# A Minibinder for a Bacterial HEAT Repeat Protein

The target is a HEAT repeat domain-containing protein from Streptomycetaceae, possibly a single domain of it. Its site spans helices and loops, mixing aromatic and nonpolar side chains with acidic and basic ones.

Target sequence: MAAAHDWARADVPWLAALGADVLADHPGPEALPGLVNELVGQWSAREWCGPDRTARRLARFGPDAAEAAPCLRRFWLHTPHSYERTAYLRALAAIDRDGLEHLYAESLWDCEETTRLLGIASAPTGPETLGRIAVLRDDPMETPEVRAAARTRLAAPTGSG

Starting binder, 87 residues: MEIVLRSGNREIRIRAEGELLLVEYSNGGSAPRRFRFYELEGREPSSEDLREIAEKLAEKVEGIEEEDILDAIEEVAEEILESLESR

Co-folded model of the target and the binder:
Amino acid sequence: MAAAHDWARADVPWLAALGADVLADHPGPEALPGLVNELVGQWSAREWCGPDRTARRLARFGPDAAEAAPCLRRFWLHTPHSYERTAYLRALAAIDRDGLEHLYAESLWDCEETTRLLGIASAPTGPETLGRIAVLRDDPMETPEVRAAARTRLAAPTGSG
Amino acid sequence: MEIVLRSGNREIRIRAEGELLLVEYSNGGSAPRRFRFYELEGREPSSEDLREIAEKLAEKVEGIEEEDILDAIEEVAEEILESLESR
């Protein structure tokens, strides 16, 4: 952190930008209202690039960031940048854990590997969910990581459900 | 309210599901995957956003043209917007 403060004040633009990025990734508690306002403003402007980083910063506050949860759900649902959806779901998990079951279940279908991995790990146990996970386990076109995760989830003791 | 685009055993399905624009695709024997997007609060999605979705789908499913995907996405998005305005 001390080096990042020095970098952020540097006269060299790329180093100053690096320092600012490092500092922004470690927000103190006074930053929370500004981050919430930033996320809401990004939504209002339909800014699709950047809110994933804002979401990661908000996640560090856990439940104290609960005010951001509705906006995070909007981004998860509406972003055309599917590669950023994982960040919104992870932030929701840290901030407002309740009511994410259907988001995890939908994640099993996602086009992005990282989102499917979240779904495999966290979707609720049930016949429809386990059936979809078995489809992923057996899909020859699926990534080795997703197939391995699906196999592990299906082998875990679940109480036979 | 479902449009199906095909190239051999490759397929893209685009449909409205309530307020949701749902795209499923499969690449010749693979399990289907989804993209999702729908207009919230009455705003029409920008053509840039829809083109980005179409570009990504064209990368994932060989043999189906980006412009055909974009046309289908736009048609389904318009149906969703009309449905929302009718409520």

The binder's fourth strand lies across the site and pairs with the backbone of target Trp109 and Cys111, while its first helix meets target Pro80 and His81. All structures and binding effects here are computed, and none has been tested by experiment.

## Trial 1: Gly29 to His, Ser30 to Gln, Arg33 to Gln

Predicted affinity falls sharply with these edits, and no reliable pose emerges. In the starting design, loop residue Ser30 rests on target Met141, and strand residue Arg33 forms salt bridges with target Asp139 and Glu142. Neutral glutamine cannot replace that charge pairing, a plausible cost, though the loop edits may contribute.

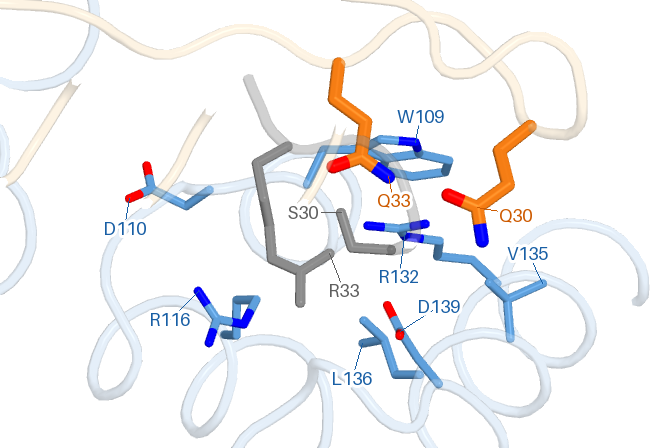
Arg33 to Gln and Ser30 to Gln near target Arg116 and Asp139, with old side chains gray, new ones orange and target residues blue. These views use one predicted model apiece and draw its polar contacts as dashes; the discussion ignores those that don't recur across predictions.

## Trial 2: Glu24 to Met, Asn27 to Phe, Ala31 to Arg

This combination brings a large fall in predicted affinity and an uncertain pose. Glu24 and Asn27 only graze the target, but the backbone of loop residue Ala31 hydrogen-bonds to target Asp139. A long arginine may disturb that close approach, although its effect is not isolated.

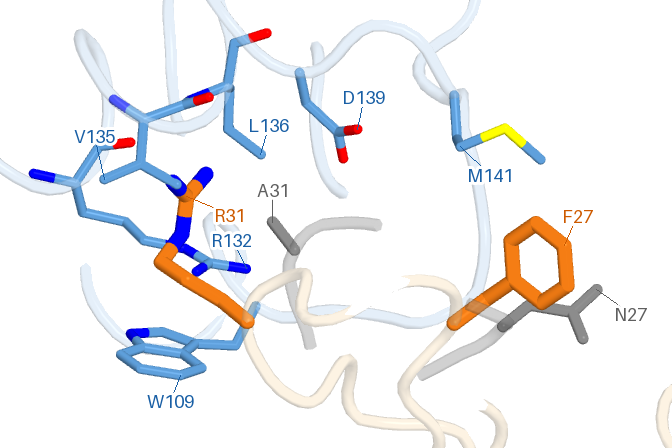
Ala31 to Arg and Asn27 to Phe, overlaid on the earlier pose near target Asp139 and Met141.

## Trial 3: Asn27 to Tyr, Phe35 to Leu, Leu40 to Glu

Predicted affinity rises greatly, and this variant becomes the current lead. Tyr27 packs against target Met141, which asparagine hardly reached; aromatic rings generally suit methionine's polarizable sulfur. On the strand, Leu35 keeps phenylalanine's contact with target Cys111 but gives up target Ser82. Glu40 meets target His78, where leucine had no stable contact, and the neighboring binder residues Gly42 and Arg43 gain hydrogen bonds to target Arg46 and Trp43, respectively. Better seating of both loops may explain the shared gain.

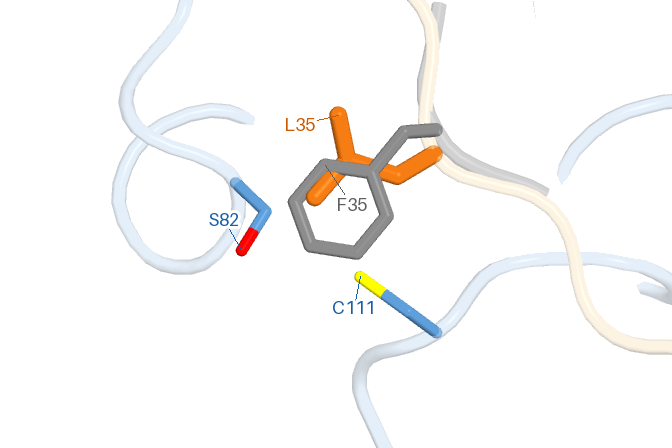
Phe35 to Leu beside target Ser82 and Cys111.

## Trial 4: Ala31 to Ser, Arg34 to Phe, Arg36 to Tyr

The result is a steep fall in predicted affinity, without a dependable pose. In the current lead, Arg34 pairs with the backbone of target Trp109 and Cys111. Arg36 lies against target Trp76 and forms a salt bridge with target Glu106. Tyrosine cannot supply that charge, and two new rings may crowd the strand.

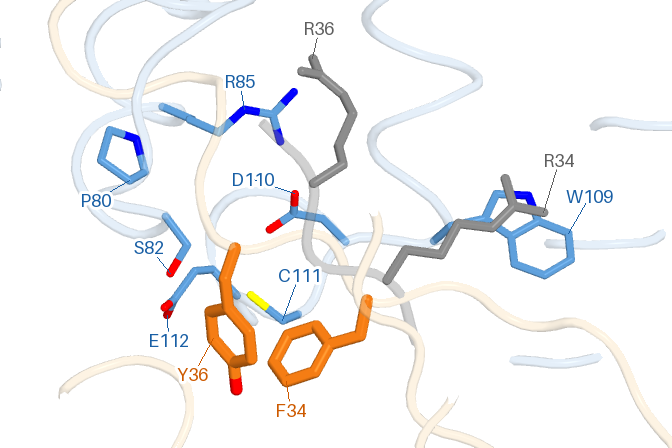
Arg34 to Phe and Arg36 to Tyr, overlaid on the earlier pose near target Arg85 and Trp109.

## Trial 5: Ser30 to Gln, Tyr38 to Arg, Arg43 to Asn

Predicted affinity holds about level, so the current lead stays. Gln30 still touches target Met141, and Arg38 preserves tyrosine's packing on target Leu77 and His78 while hydrogen-bonding through its backbone. Asn43 loses a hydrogen bond to target Trp43 but removes a positive charge near target Arg46. Gains and losses may cancel.

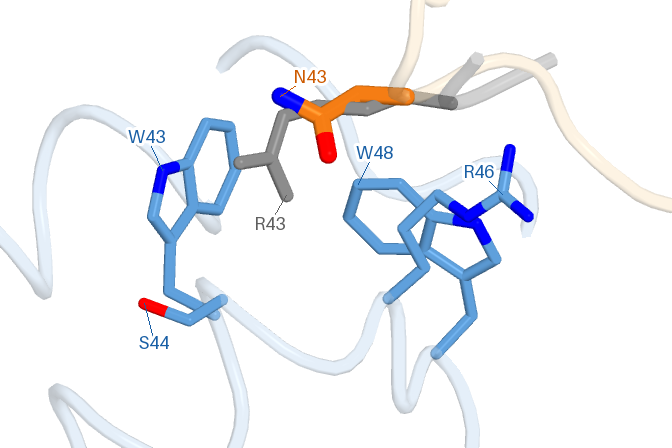
Arg43 to Asn near target Trp43 and Arg46.

## Trial 6: Pro32 to Lys

This single edit makes predicted affinity fall steeply and leaves the pose unresolved. The backbone of Pro32 accepts a hydrogen bond from target Arg132. Lysine has the same carbonyl, so the likelier loss is proline's ring, which may hold the loop in position. A positive charge near arginine could add to the cost.

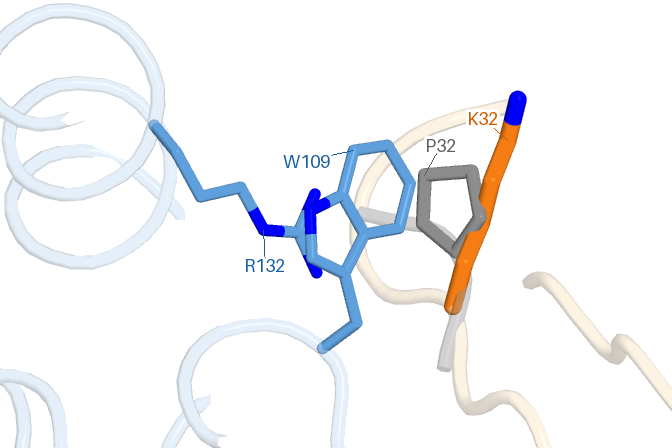
Pro32 to Lys, overlaid on the earlier pose near target Trp109 and Arg132.

## Trial 7: Arg34 to Phe, Tyr38 to Asp, Pro45 to Ser

Predicted affinity falls far below that of the current lead, with no trustworthy pose. The original residues pack on target Trp109, Leu77 and His78, and Pro80, respectively. Aspartate and serine offer less nonpolar surface, but any of the edits could be responsible.

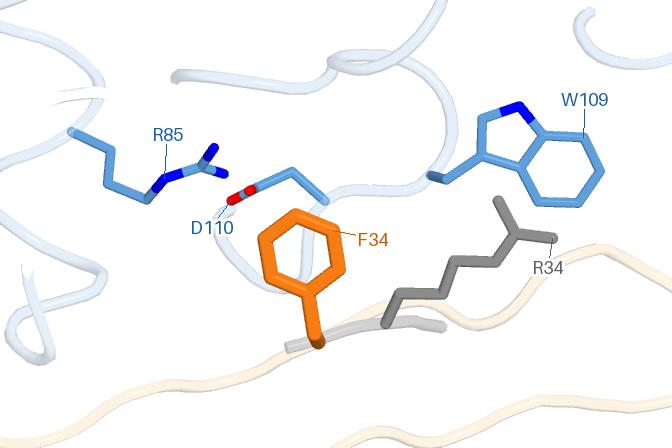
Arg34 to Phe near target Arg85, Trp109 and Asp110.

## Trial 8: Phe37 to Leu

A large fall in predicted affinity follows. Leucine still touches target Pro80, so the contacts explain little, although a flat aromatic face may cover proline's ring better than a branched chain does. Elsewhere, binder Lys56 loses its salt bridge to target Glu112.

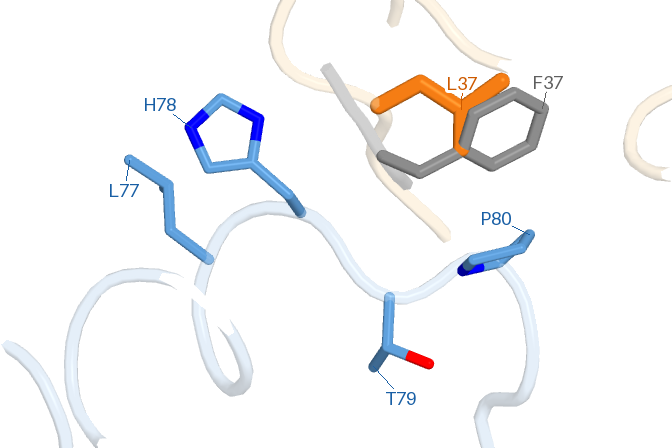
Phe37 to Leu beside target His78 and Pro80.

## Trial 9: Ala31 to Met, Arg36 to Lys, Phe37 to Met

Together these edits send predicted affinity sharply down, and the pose becomes uncertain. Lysine keeps the charge that pairs with target Glu106 but lacks arginine's flat, hydrogen-bonding guanidinium group. Methionines remove the ring over target Pro80 and add bulk by target Asp139. Each is a possible cause.

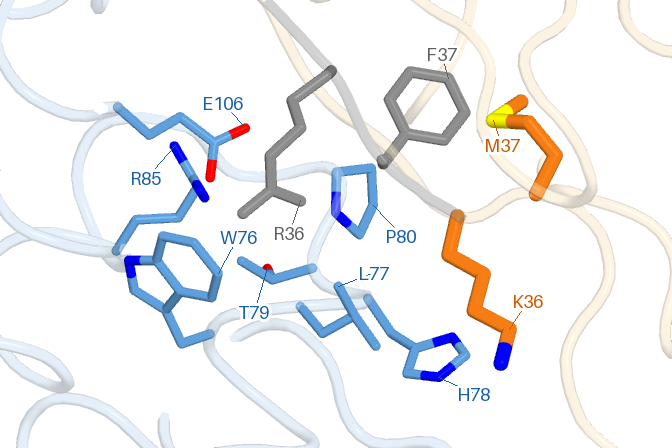
Arg36 to Lys and Phe37 to Met, overlaid on the earlier pose near target Trp76, Pro80 and Glu106.

## Trial 10: Lys56 to Phe

Predicted affinity rises, and the edit joins the current lead. From the first helix, lysine formed a hydrogen bond with target Ser82 and a salt bridge with target Glu112. Phenylalanine trades these for packing on target Cys111, while binder Arg36 gains a hydrogen bond to the backbone of target Trp76. Covering the nonpolar cysteine appears to be worth more than the polar contacts, which must compete with water.

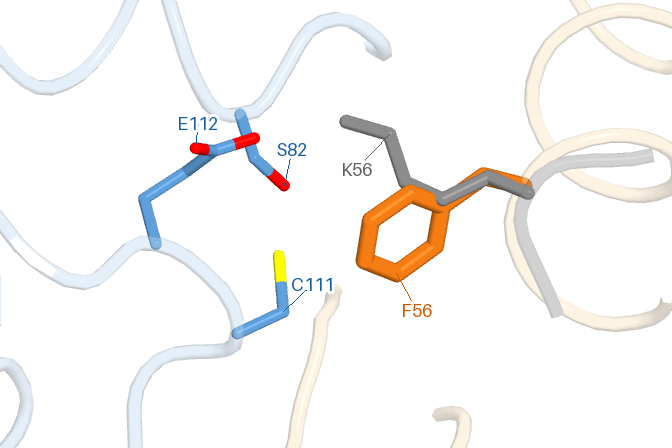
Lys56 to Phe near target Ser82, Cys111 and Glu112.

## Trial 11: Ala31 to Lys, Pro32 to Asp, Arg34 to Val

Predicted affinity falls heavily, and no convincing pose is found. The original residues make backbone hydrogen bonds with target Asp139, Arg132, and the Trp109–Cys111 segment. Lysine and aspartate look complementary to the nearby charges, but loop shape may matter more, as trial 6 also suggests.

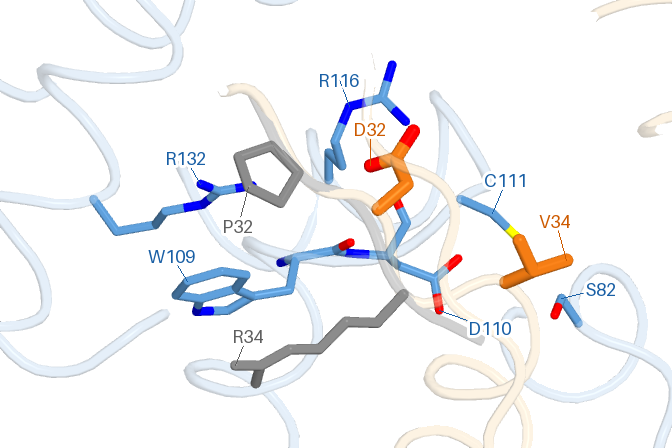
Arg34 to Val and Pro32 to Asp, overlaid on the earlier pose near target Trp109 and Arg132.

## Trial 12: Tyr38 to Glu

Here predicted affinity falls markedly. Glutamate contacts target His78 but loses tyrosine's packing and backbone pairing with target Leu77. Farther along the strand, binder Arg34 loses its backbone bond to target Cys111. Since arginine kept the Leu77 contacts in trial 5, position 38 seems to need a long or broad side chain, preferably without negative charge.

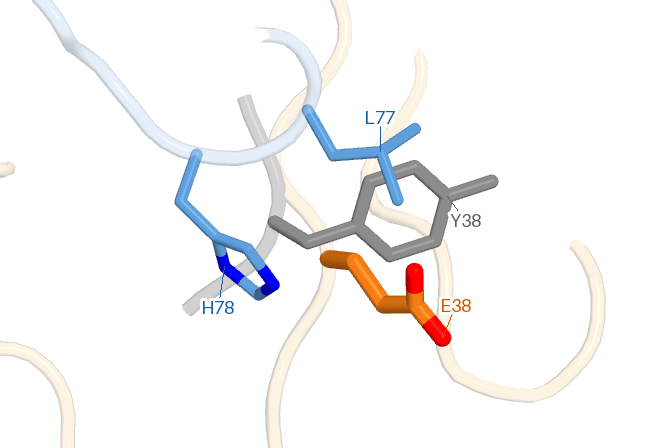
Tyr38 to Glu beside target Leu77 and His78.

## Trial 13: Gly28 to Ala, Arg34 to Gln, Glu40 to Gln

The fall in predicted affinity is large. Yet Gln34 retains arginine's contacts, Ala28 still only brushes target Met141, and Gln40 gains contacts with target Arg46 and Trp48. The losses appear at unedited binder Arg36, which parts from target Trp76 and Leu77. The strand may have shifted, though the responsible edit is unclear.

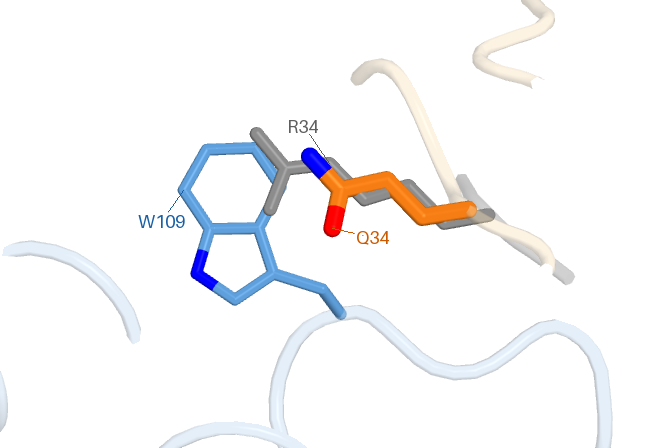
Arg34 to Gln beside target Trp109.

## Trial 14: Gly28 to Leu, Ala31 to Phe, Pro45 to Ala

Predicted affinity falls a long way, leaving no credible pose. Bulky side chains replace small ones in the loop facing target Asp139 and Met141, and the proline that packed on target Pro80 is gone. Crowding and lost rigidity are both plausible explanations.

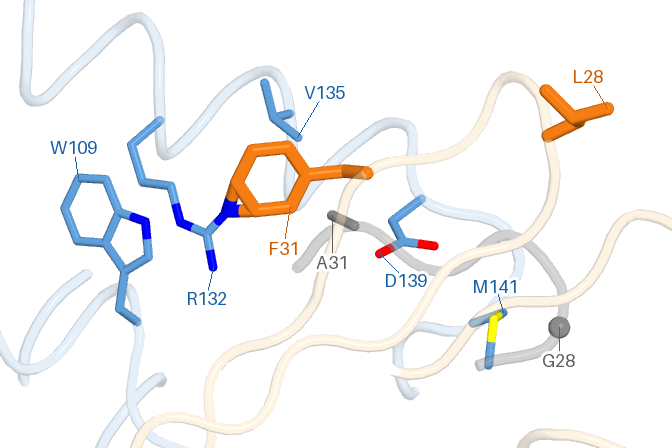
Ala31 to Phe and Gly28 to Leu near target Asp139 and Met141.

## Trial 15: Arg43 to Val, Glu82 to Ser, Leu84 to Ile

With these edits predicted affinity rises, and all are kept. Arg43 hydrogen-bonded to target Trp43 but sat near the like charge of target Arg46. Valine instead packs among target Trp43, Trp48 and His78. Asparagine in trial 5 also removed the charge without a net gain, so nonpolar packing may be what helps. Binder positions 82 and 84, in the second helix, have no stable target contacts, but their contribution cannot be excluded.

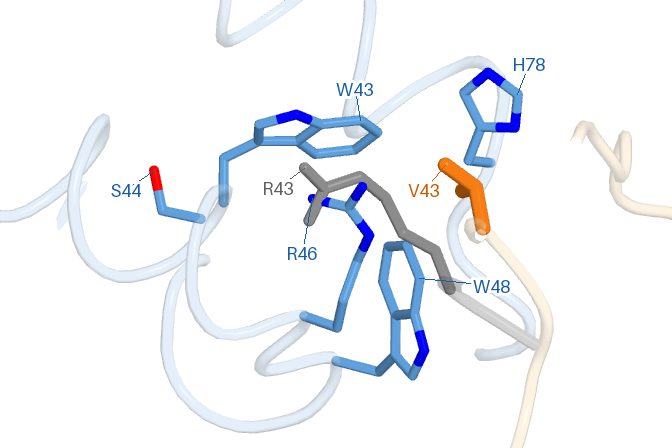
Arg43 to Val among target Trp43, Arg46, Trp48 and His78.

## What the target wants from a binder

The best design carries the edits of trials 3, 10 and 15. Its modeled interface is confident, and its predicted affinity is far above that of the start.

Final sequence: MEIVLRSGNREIRIRAEGELLLVEYSYGGSAPRRLRFYEEEGVEPSSEDLREIAEFLAEKVEGIEEEDILDAIEEVAEEILSSIESR

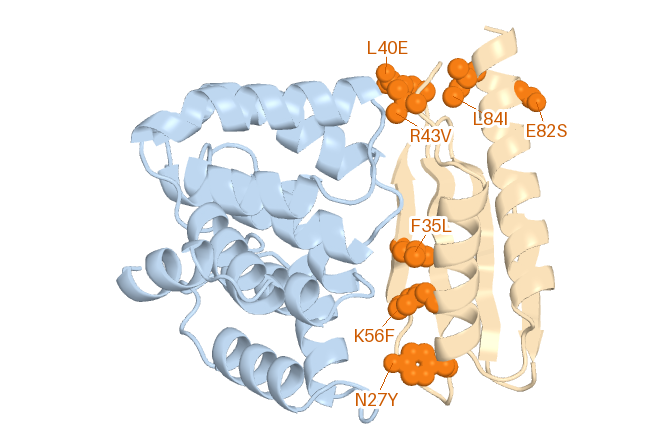
The final complex, with the target pale blue, the binder pale orange and side chains that differ from the start as orange spheres.

The predictions favor a strand anchored by backbone hydrogen bonds at binder positions 34 and 38, with Arg33 pairing with target Glu142 and Arg36 with target Glu106. Around it they favor nonpolar packing, with Phe37 on target Pro80, Phe56 on target Cys111 and Tyr38 on target Leu77. Tyr27 on target Met141 and Val43 in the target's aromatic cluster also fit this pattern, though each arrived with other edits.

The clearest things to avoid are lysine in place of Pro32, leucine in place of Phe37, and glutamate at position 38. Every variant that changed Ala31, Arg34 or Arg36 also fared much worse, always alongside other edits, so the predictions favor keeping a small residue at 31 and both arginines.